How can a small protein grip a surface where greasy side chains lie right beside charged ones? The site considered here, on the morphology and auto-aggregation control protein from Pseudomonadota, mixes leucines, isoleucines and aromatic rings with acidic and basic residues, and a binder has to accommodate them all.

The target sequence is: MDIRQMQYLVALARERHFTRAAQSCQVTQPTLSERIRQLEQELDVAIVERGQRFHGFTAEGERVLKWAQVILDNWGALRQEIASFNDRGSALAGRLTIGVVPSALPAAASLVSAIREAHPNVDALVLSASSEDIIRQLEEFSIDAGITYLDNESIAGMIARPLYRERYALFVRLDHPLASRPTVTWAMAAHHPLALLTANMQNRRIIDRAFAGAGVRPHAHIESNSLINLFSSVRETGLAAILPEYMGKTLAMEGMKAIPLTEPLVEHTLGLVAIERQPMPPLVDLALDVAKASKDLRMPAKST

The starting design is a 75-residue minibinder that meets the target with two helices: HDDDDDDDDDRRRRRRRTSRRMYQALDAFRRRMEKEARRLQRSGDPNAPEKLDKAMNKYWKDFLKAMKEVLKDDN

The predicted pose of the binder on its target:
């Protein structure tokens, strides 16, 4: 019995076929199948759905599979550390999985770039998700770290590293009635048809609070869980959208304008979050250190 | 009709406790392996890779027992 039981399980999940999974692990199909059965006996749970061929995983099997990936990543890092002792350097390797709110995706790319510059054998999986899903996935070990809003009470007890502050602007076509203004209030924006993020998104709730504080209620004619889709909707429909300011600096703005929103000025901190553990997984610890050292990870803005 | 807020808090607390316990078990496994790997490196033993694999198998069984207990308590 050894850690290869987890390798076989992950391979089966990837290939969804016993023979192909065995081939990817350079073992026979009977060997792979027997090792998974032994794991089921040792854990006293059914992991794979029973049958002559692969039918998927049980609910318990899905939970075991999530942990199998965490275990393999930690073991791979340990073995690489041992292999590098004679070279006097430790080269971290493995896959860092980061859940990221849509507005912070450029910051995730900057963070990954900084990590890979120092440790080129670190792979990254960057997944876009709501702040609520990121918290859940952290607690379930589905992701290693998250980039989300630090003002969220649900991250209490997690390690947090501030990355940047985000402000909102009203995005309009140049022919929009508000396009000539140097600034707009939330109250003024609410009197025009809007495209907004869906209500389950934390930045939508932030936006709704700003409207409520201004004593107005917006009408969302288009809702989307994609900032790029909302940005495109401004161009294609002529609706106004409330989007992060950085998008006016990083995306093509031909025929469009981003107008600062005031009364109130809304600003929120985004940062890297992880579950506190003793000790931290090496790749999570690396990500936290890089985030701390890069206190002003800039959105891809025109700082050049 | 659903009062998801109270259920979500209980589920979140239970998931956090399960994850903490599972990670503590994984951490114990890693610490034992790291200690053994450093000991073998300092010894200069030419059979260190084989001995590390044997230690891994030994500690792996202890880890699976801990994992089983965490999984039982979660459900």
């Amino acid at each position: 019995m050894d850690i290869r039981q987890m390798q076989y399980l992950v391979a089966l999940a990837r290939e969804r076929h016993f023979t192909r999974a065995a081939q990817s692990c350079q073992v026979t199909q009977p060997t792979l199948s027997e090792r998974i059965r032994q794991l089921e006996q040792e854990l006293d749970v059914a992991i794979v759905e029973r049958g002559q061929r692969f039918h998927g995983f049980t609910a318990e099997g899905e939970r075991v599979l999530k942990w199998a990936q965490v275990i393999l990543d930690n073991w791979g890092a340990l073995r690489q550390e041992i292999a590098s002792f004679n070279d006097r350097g430790s080269a971290l390797a493995g896959r860092l999985t980061i859940g990221v709110v849509p507005s912070a995706l450029p910051a995730a790319a900057s963070l990954v770039s900084a990590i890979r510059e120092a440790h080129p054998n670190v792979d990254a999986l960057v997944l876009s998700a709501s702040s609520e899903d990121i918290i859940r996935q952290l607690e379930e070990f589905s992701i290693d770290a998250g980039i989300t809003y630090l003002d969220n009470e649900s991250i209490a007890g997690m390690i947090a590293r501030p990355l940047y502050r985000e402000r909102y602007a009203l995005f309009v076509r140049l022919d929009h009635p508000l396009a000539s203004r140097p600034t707009v209030t939330w109250a003024m924006a609410a009197h025009h048809p809007l495209a907004l993020l869906t209500a389950n998104m934390q930045n939508r709730r932030i936006i709704d609070r700003a409207f409520a504080g201004a004593g107005v209620r917006p009408h969302a004619h288009i809702e989307s869980n994609s900032l790029i889709n909302l940005f495109s909707s401004v161009r294609e429909t002529g609706l106004a959208a409330i989007l992060p300011e950085y998008m006016g600096k990083t995306l093509a703005m031909e025929g469009m304008k981003a107008i600062p929103l005031t009364e109130p000025l809304v600003e929120h901190t985004l940062g890297l979050v992880a579950i506190e553990r003793q000790p931290m997984p090496p790749l999570v610890d690396l990500a936290l250190d890089v985030a701390k050292a890069s206190k002003d990870l800039r959105m891809p803005a025109k700082s050049t | 009709h659903d009062d998801d807020d109270d259920d979500d808090d209980d589920r979140r607390r239970r998931r956090r406790r399960t994850s903490r316990r599972m990670y503590q078990a994984l951490d114990a496994f890693r610490r034992r392996m790291e200690k053994e790997a450093r000991r073998l490196q300092r010894s200069g033993d030419p059979n260190a890779p084989e001995k590390l694999d044997k230690a891994m198998n030994k500690y792996w069984k202890d880890f699976l027992k801990a994992m089983k207990e965490v999984l039982k308590d979660d459900n």

All structures and binding effects here are computed, and none has been tested by experiment. Each variant makes one substitution in the incumbent, the best design so far.

## F63A

F63, on the binder's second helix, rests against target I71. What happens when its ring is cut back to a methyl group?

Result: The variant ranks worse, and the model cannot place it confidently. Alanine is probably too short to cover I71, though that is uncertain without a reliable pose.

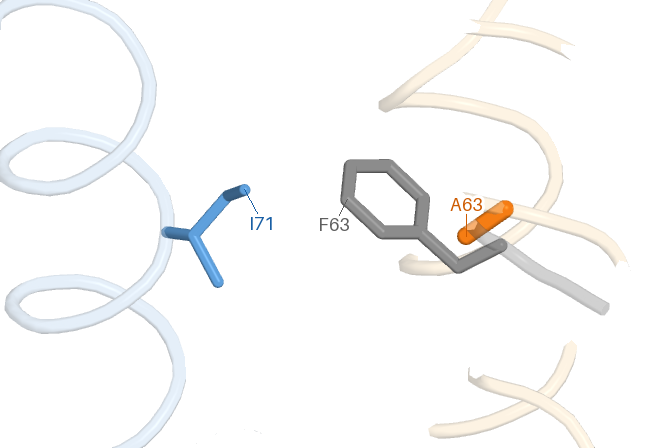
F63A near target I71, with the old side chain in gray, the new one in orange and target residues in blue. In every panel, a dashed line is a polar contact in that particular model; the description keeps to bonds found in a majority of the models.

## R12N

R12, on the binder's first helix, has no consistent contact with the target. Does a shorter, neutral asparagine matter here?

Result: The ranking holds steady, and the incumbent stays. N12 only grazes target E140, while binder M56 loses contact with target I3.

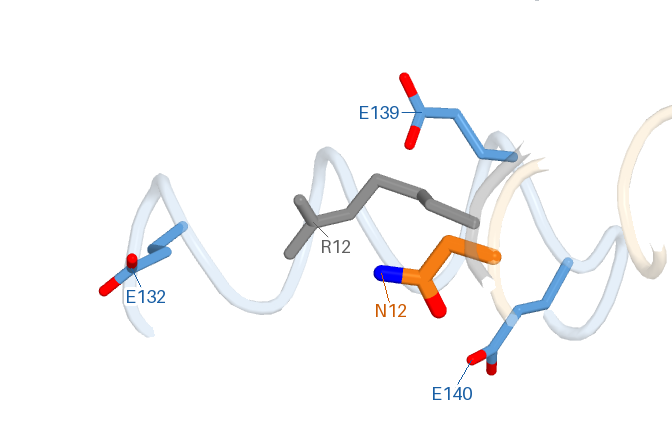
R12N with target E132, E139 and E140.

## R12K

Lysine keeps the positive charge of the binder's unengaged R12 but changes the group that carries it. Does the model distinguish them?

Result: The variant is about as likely to bind, by the model. Like arginine, K12 finds no steady partner.

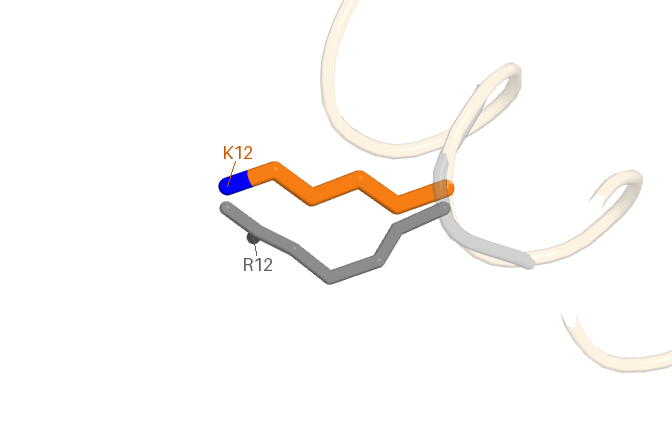
R12K, with the old binder laid onto the new pose and no target residue close enough to draw.

## E34Y

E34, on the first helix, packs against target L78 and lies near the like charge of target E81. How does tyrosine fare here?

Result: The modelled interface improves, and E34Y joins the incumbent. Y34 keeps L78 and also packs against target E81, F85 and P282. The gain probably comes from removing charge repulsion while laying a broad ring on a largely nonpolar patch.

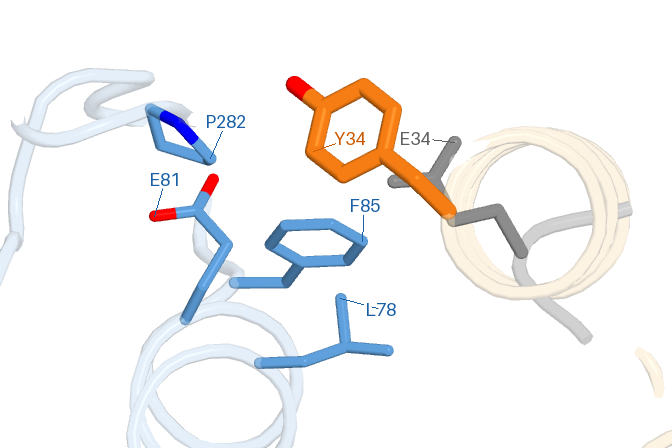
E34Y with target L78, E81, F85 and P282.

## R31V

R31, also on the first helix, leans on Q278 in a target loop. What does a short, branched valine do in its place?

Result: The variant ranks about level and is not kept. V31 just brushes target Q278 and P279, suggesting that arginine's contact adds little in this design.

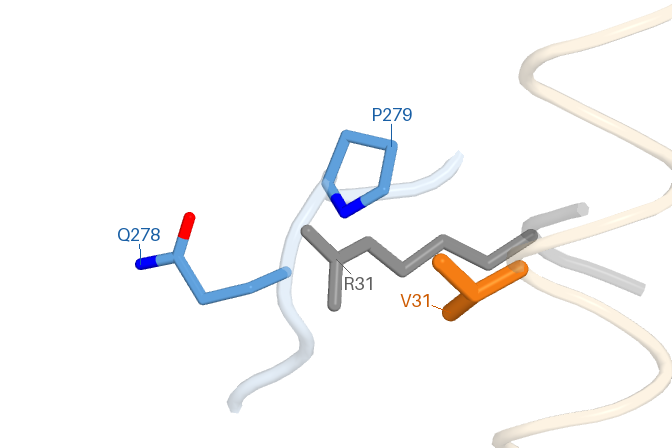
R31V with target Q278 and P279.

## R12L

Binder R12 still has no regular partner on the target. Would a hydrophobic leucine behave differently?

Result: Predicted binding is essentially unchanged, and L12 makes no lasting contact either. With asparagine, lysine and leucine all equivalent to arginine, this position appears to lie outside the working interface.

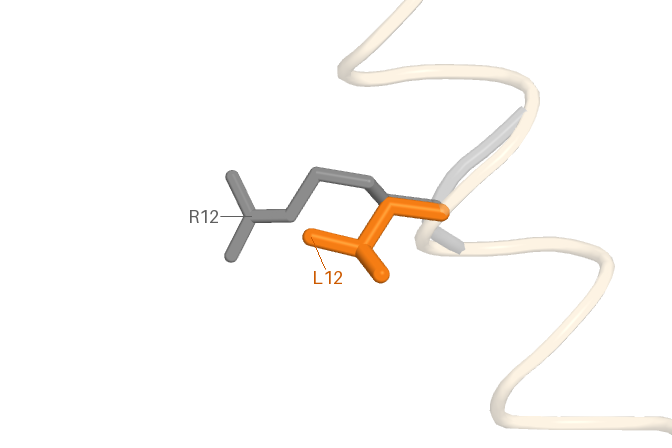
R12L, with the old binder laid onto the new pose and no target residue within drawing range.

## M56Y

M56, on the second helix, packs against target D2, I3 and W75. How does a rigid tyrosine compare with flexible methionine?

Result: The modelled interface deteriorates, so methionine stays. Y56 keeps the same neighbors and adds a hydrogen bond to the backbone of I3, but binder L64 loses target M1 and binder M67 loses target M6. The bulky ring may nudge the helix away from its packing farther along.

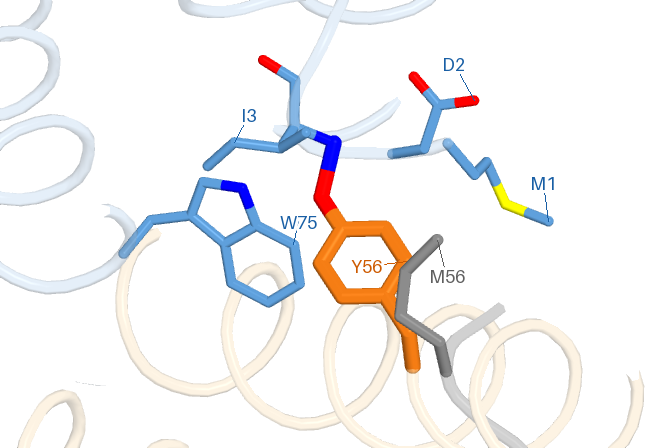
M56Y with target M1, D2, I3 and W75.

## M56E

Glutamate is close to methionine in length but carries a negative charge. What happens when it takes over binder M56's place beside target D2, I3 and W75?

Result: This variant is more likely to bind, by the model, and becomes the incumbent. E56 gives up D2 and I3, but packs against and hydrogen-bonds to W75 and forms a salt bridge with target R79. The first helix gains contacts with target E140, F141 and S142, while binder R31 loses Q278. A slim side chain with polar partners may suit this spot better than a bulky ring.

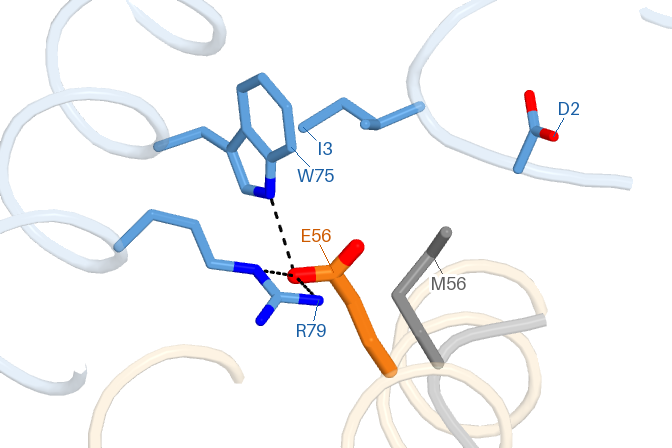
M56E with target D2, I3, W75 and R79.

## K35L

K35, on the first helix, makes only glancing contact with target P279. What does leucine make of that nonpolar neighbor?

Result: The ranking barely moves, and lysine stays. L35 does pack on P279, and binder F29 and R30 gain contacts with target W75 and N74. However, the recent contacts with E140, F141 and S142 disappear, so gains and losses may cancel.

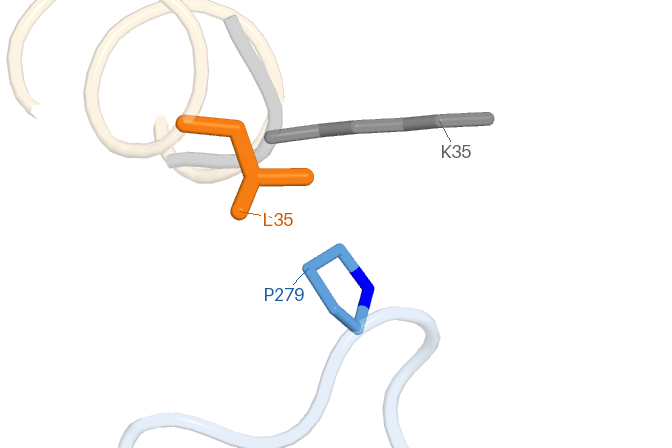
K35L with target P279.

## R38K

R38, on the first helix, lies against target F85 and hydrogen-bonds to the backbone of target M280. How does lysine compare?

Result: The model sees no real difference, and the incumbent stands. K38 keeps the F85 packing without the hydrogen bond, which suggests that the bond is dispensable.

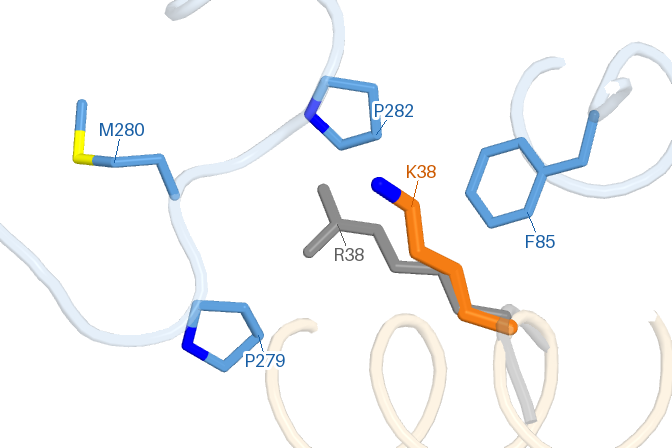
R38K with target F85, P279, M280 and P282.

## R30L

R30, on the first helix, packs on target L78 and forms a salt bridge with target D144, while lying near the positive charge of target R277. What follows if it becomes leucine?

Result: The variant ranks better, and R30L is carried forward. L30 packs against target N74, W75 and L78. Binder F29 also reaches W75, and binder R31 hydrogen-bonds to the backbone of target P279, though it now sits near R277 itself. Some first-helix contacts with E140, F141 and S142 are lost. Snug nonpolar packing seems to be worth more here than the salt bridge.

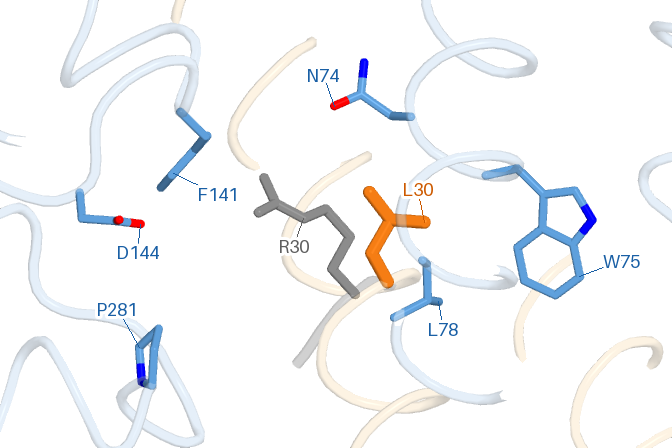
R30L with target N74, W75, L78, F141, D144 and P281.

## Y23W

Y23, on the first helix, spans target W67, V70, E140 and F141. How does the larger ring of tryptophan sit there?

Result: The modelled interface is neither better nor worse, so tyrosine remains. W23 keeps W67 and V70 but trades E140 and F141 for N74. Binder S19 and D27 lose their packing on W67 and F141, while binder R31 moves clear of target R277. This looks like an even exchange.

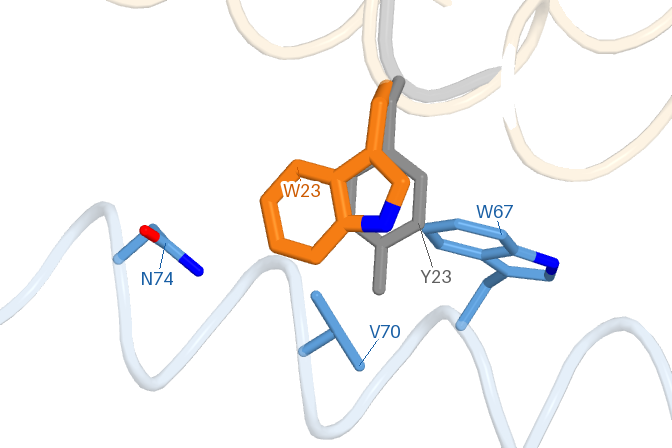
Y23W with target W67, V70 and N74, the old binder laid onto the new pose.

## L64E

L64, on the second helix, nestles against target L39, E42 and L43. What is the effect of a glutamate here?

Result: By the model, the variant is far less likely to bind, and no trustworthy pose emerges. A plausible cause is that the acid would be partly buried against leucines, with the like charge of E42 close by.

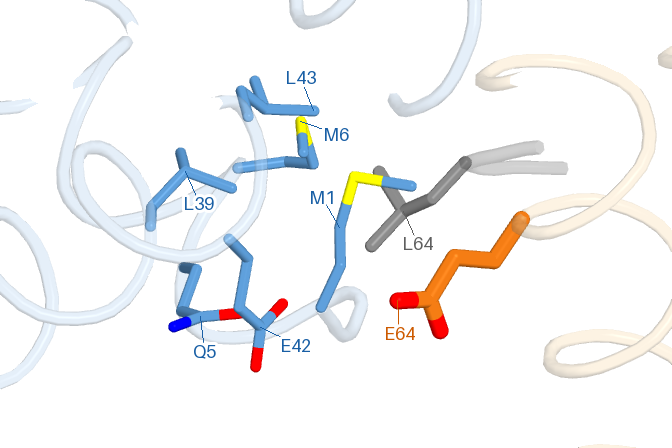
L64E with target M1, Q5, M6, L39, E42 and L43.

## W60K

W60, on the second helix, packs against target M1, D2, I3, M6 and I71, and hydrogen-bonds to Q5 and the backbone of D2. How does lysine fare in that setting?

Result: The ranking falls sharply, and the binder's placement becomes uncertain. A thin, charged chain presumably cannot fill the mostly hydrophobic space that the ring occupied.

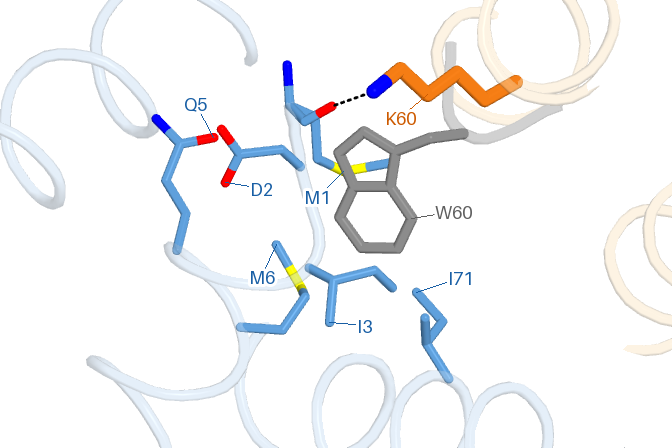
W60K with target M1, D2, I3, Q5, M6 and I71.

## K68I

K68, farther along the second helix, lies against target L43 and D44. What changes with a nonpolar isoleucine?

Result: The modelled interface deteriorates severely. I68 keeps L43 but loses D44. Elsewhere, binder R31 loses its hold on target P279 and P281, and binder W60 loses its hydrogen bond to Q5. Lysine's reach and charge may suit this acidic edge, although the contacts do not fully explain so large a drop.

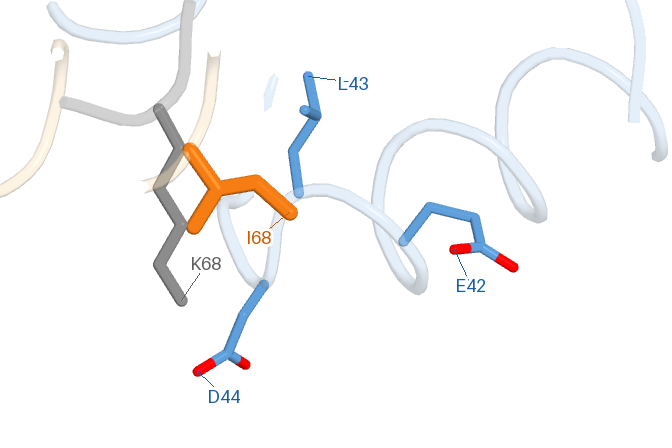
K68I with target E42, L43 and D44.

## W60F

Phenylalanine is aromatic but smaller than tryptophan, and its ring has no hydrogen-bond donor. How does it compare with binder W60, which packs on target M1, D2, I3, M6 and I71 and bonds to D2 and Q5?

Result: The two rank about the same, and tryptophan stays. F60 loses M1 and the hydrogen bonds but keeps the remaining packing, with small gains and losses elsewhere. Taken with W60K, this suggests that a hydrophobic ring matters more than those bonds.

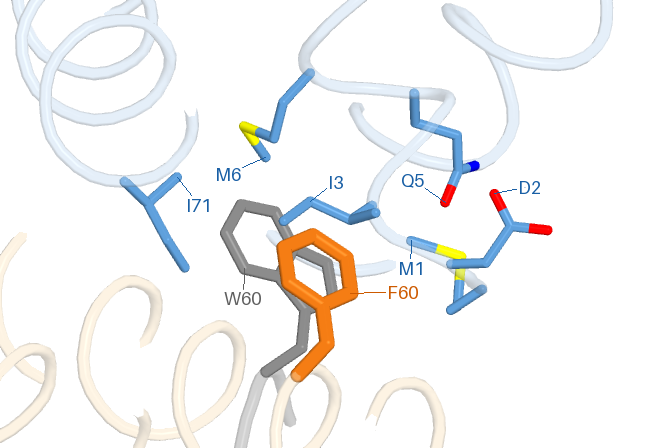
W60F with target M1, D2, I3, Q5, M6 and I71.

## What this target asks of a binder

The best design combines E34Y, M56E and R30L. It ranks far better than the start, and its predicted interface is confident.

Its sequence is: HDDDDDDDDDRRRRRRRTSRRMYQALDAFLRRMYKEARRLQRSGDPNAPEKLDKAENKYWKDFLKAMKEVLKDDN

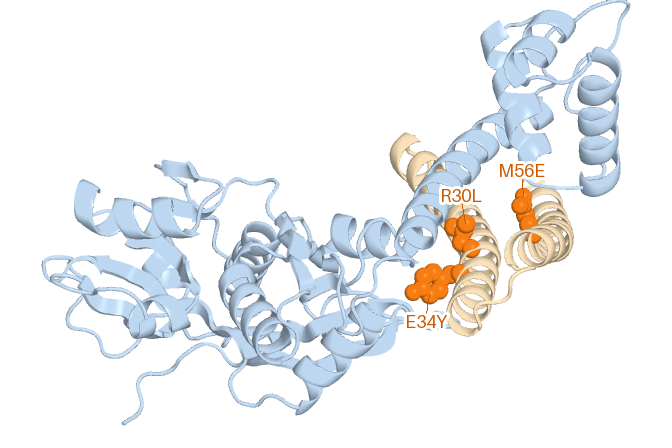
The whole final complex, with the target in pale blue, the binder in pale orange and the side chains that differ from the start as orange spheres.

On the binder's second helix, the predictions favor an aromatic ring at position 60 against target I3, M6 and I71, phenylalanine at 63 over I71, and leucine at 64 against L39 and L43. Lysine is preferred to isoleucine at 68, beside target D44. Position 56 does best with glutamate next to target W75, although its salt bridge and hydrogen bond do not persist in the final model.

On the first helix, they favor leucine at 30 and tyrosine at 34, covering the target surface formed by W75, L78 and F85. Position 23 accepts tyrosine or tryptophan, and positions 12, 31, 35 and 38 tolerate the substitutions tried.

The changes to avoid, by the model, are charge at 60 or 64, a tiny side chain at 63, a bulky ring at 56 and isoleucine at 68. An acid at 34, facing target E81, is also disfavored.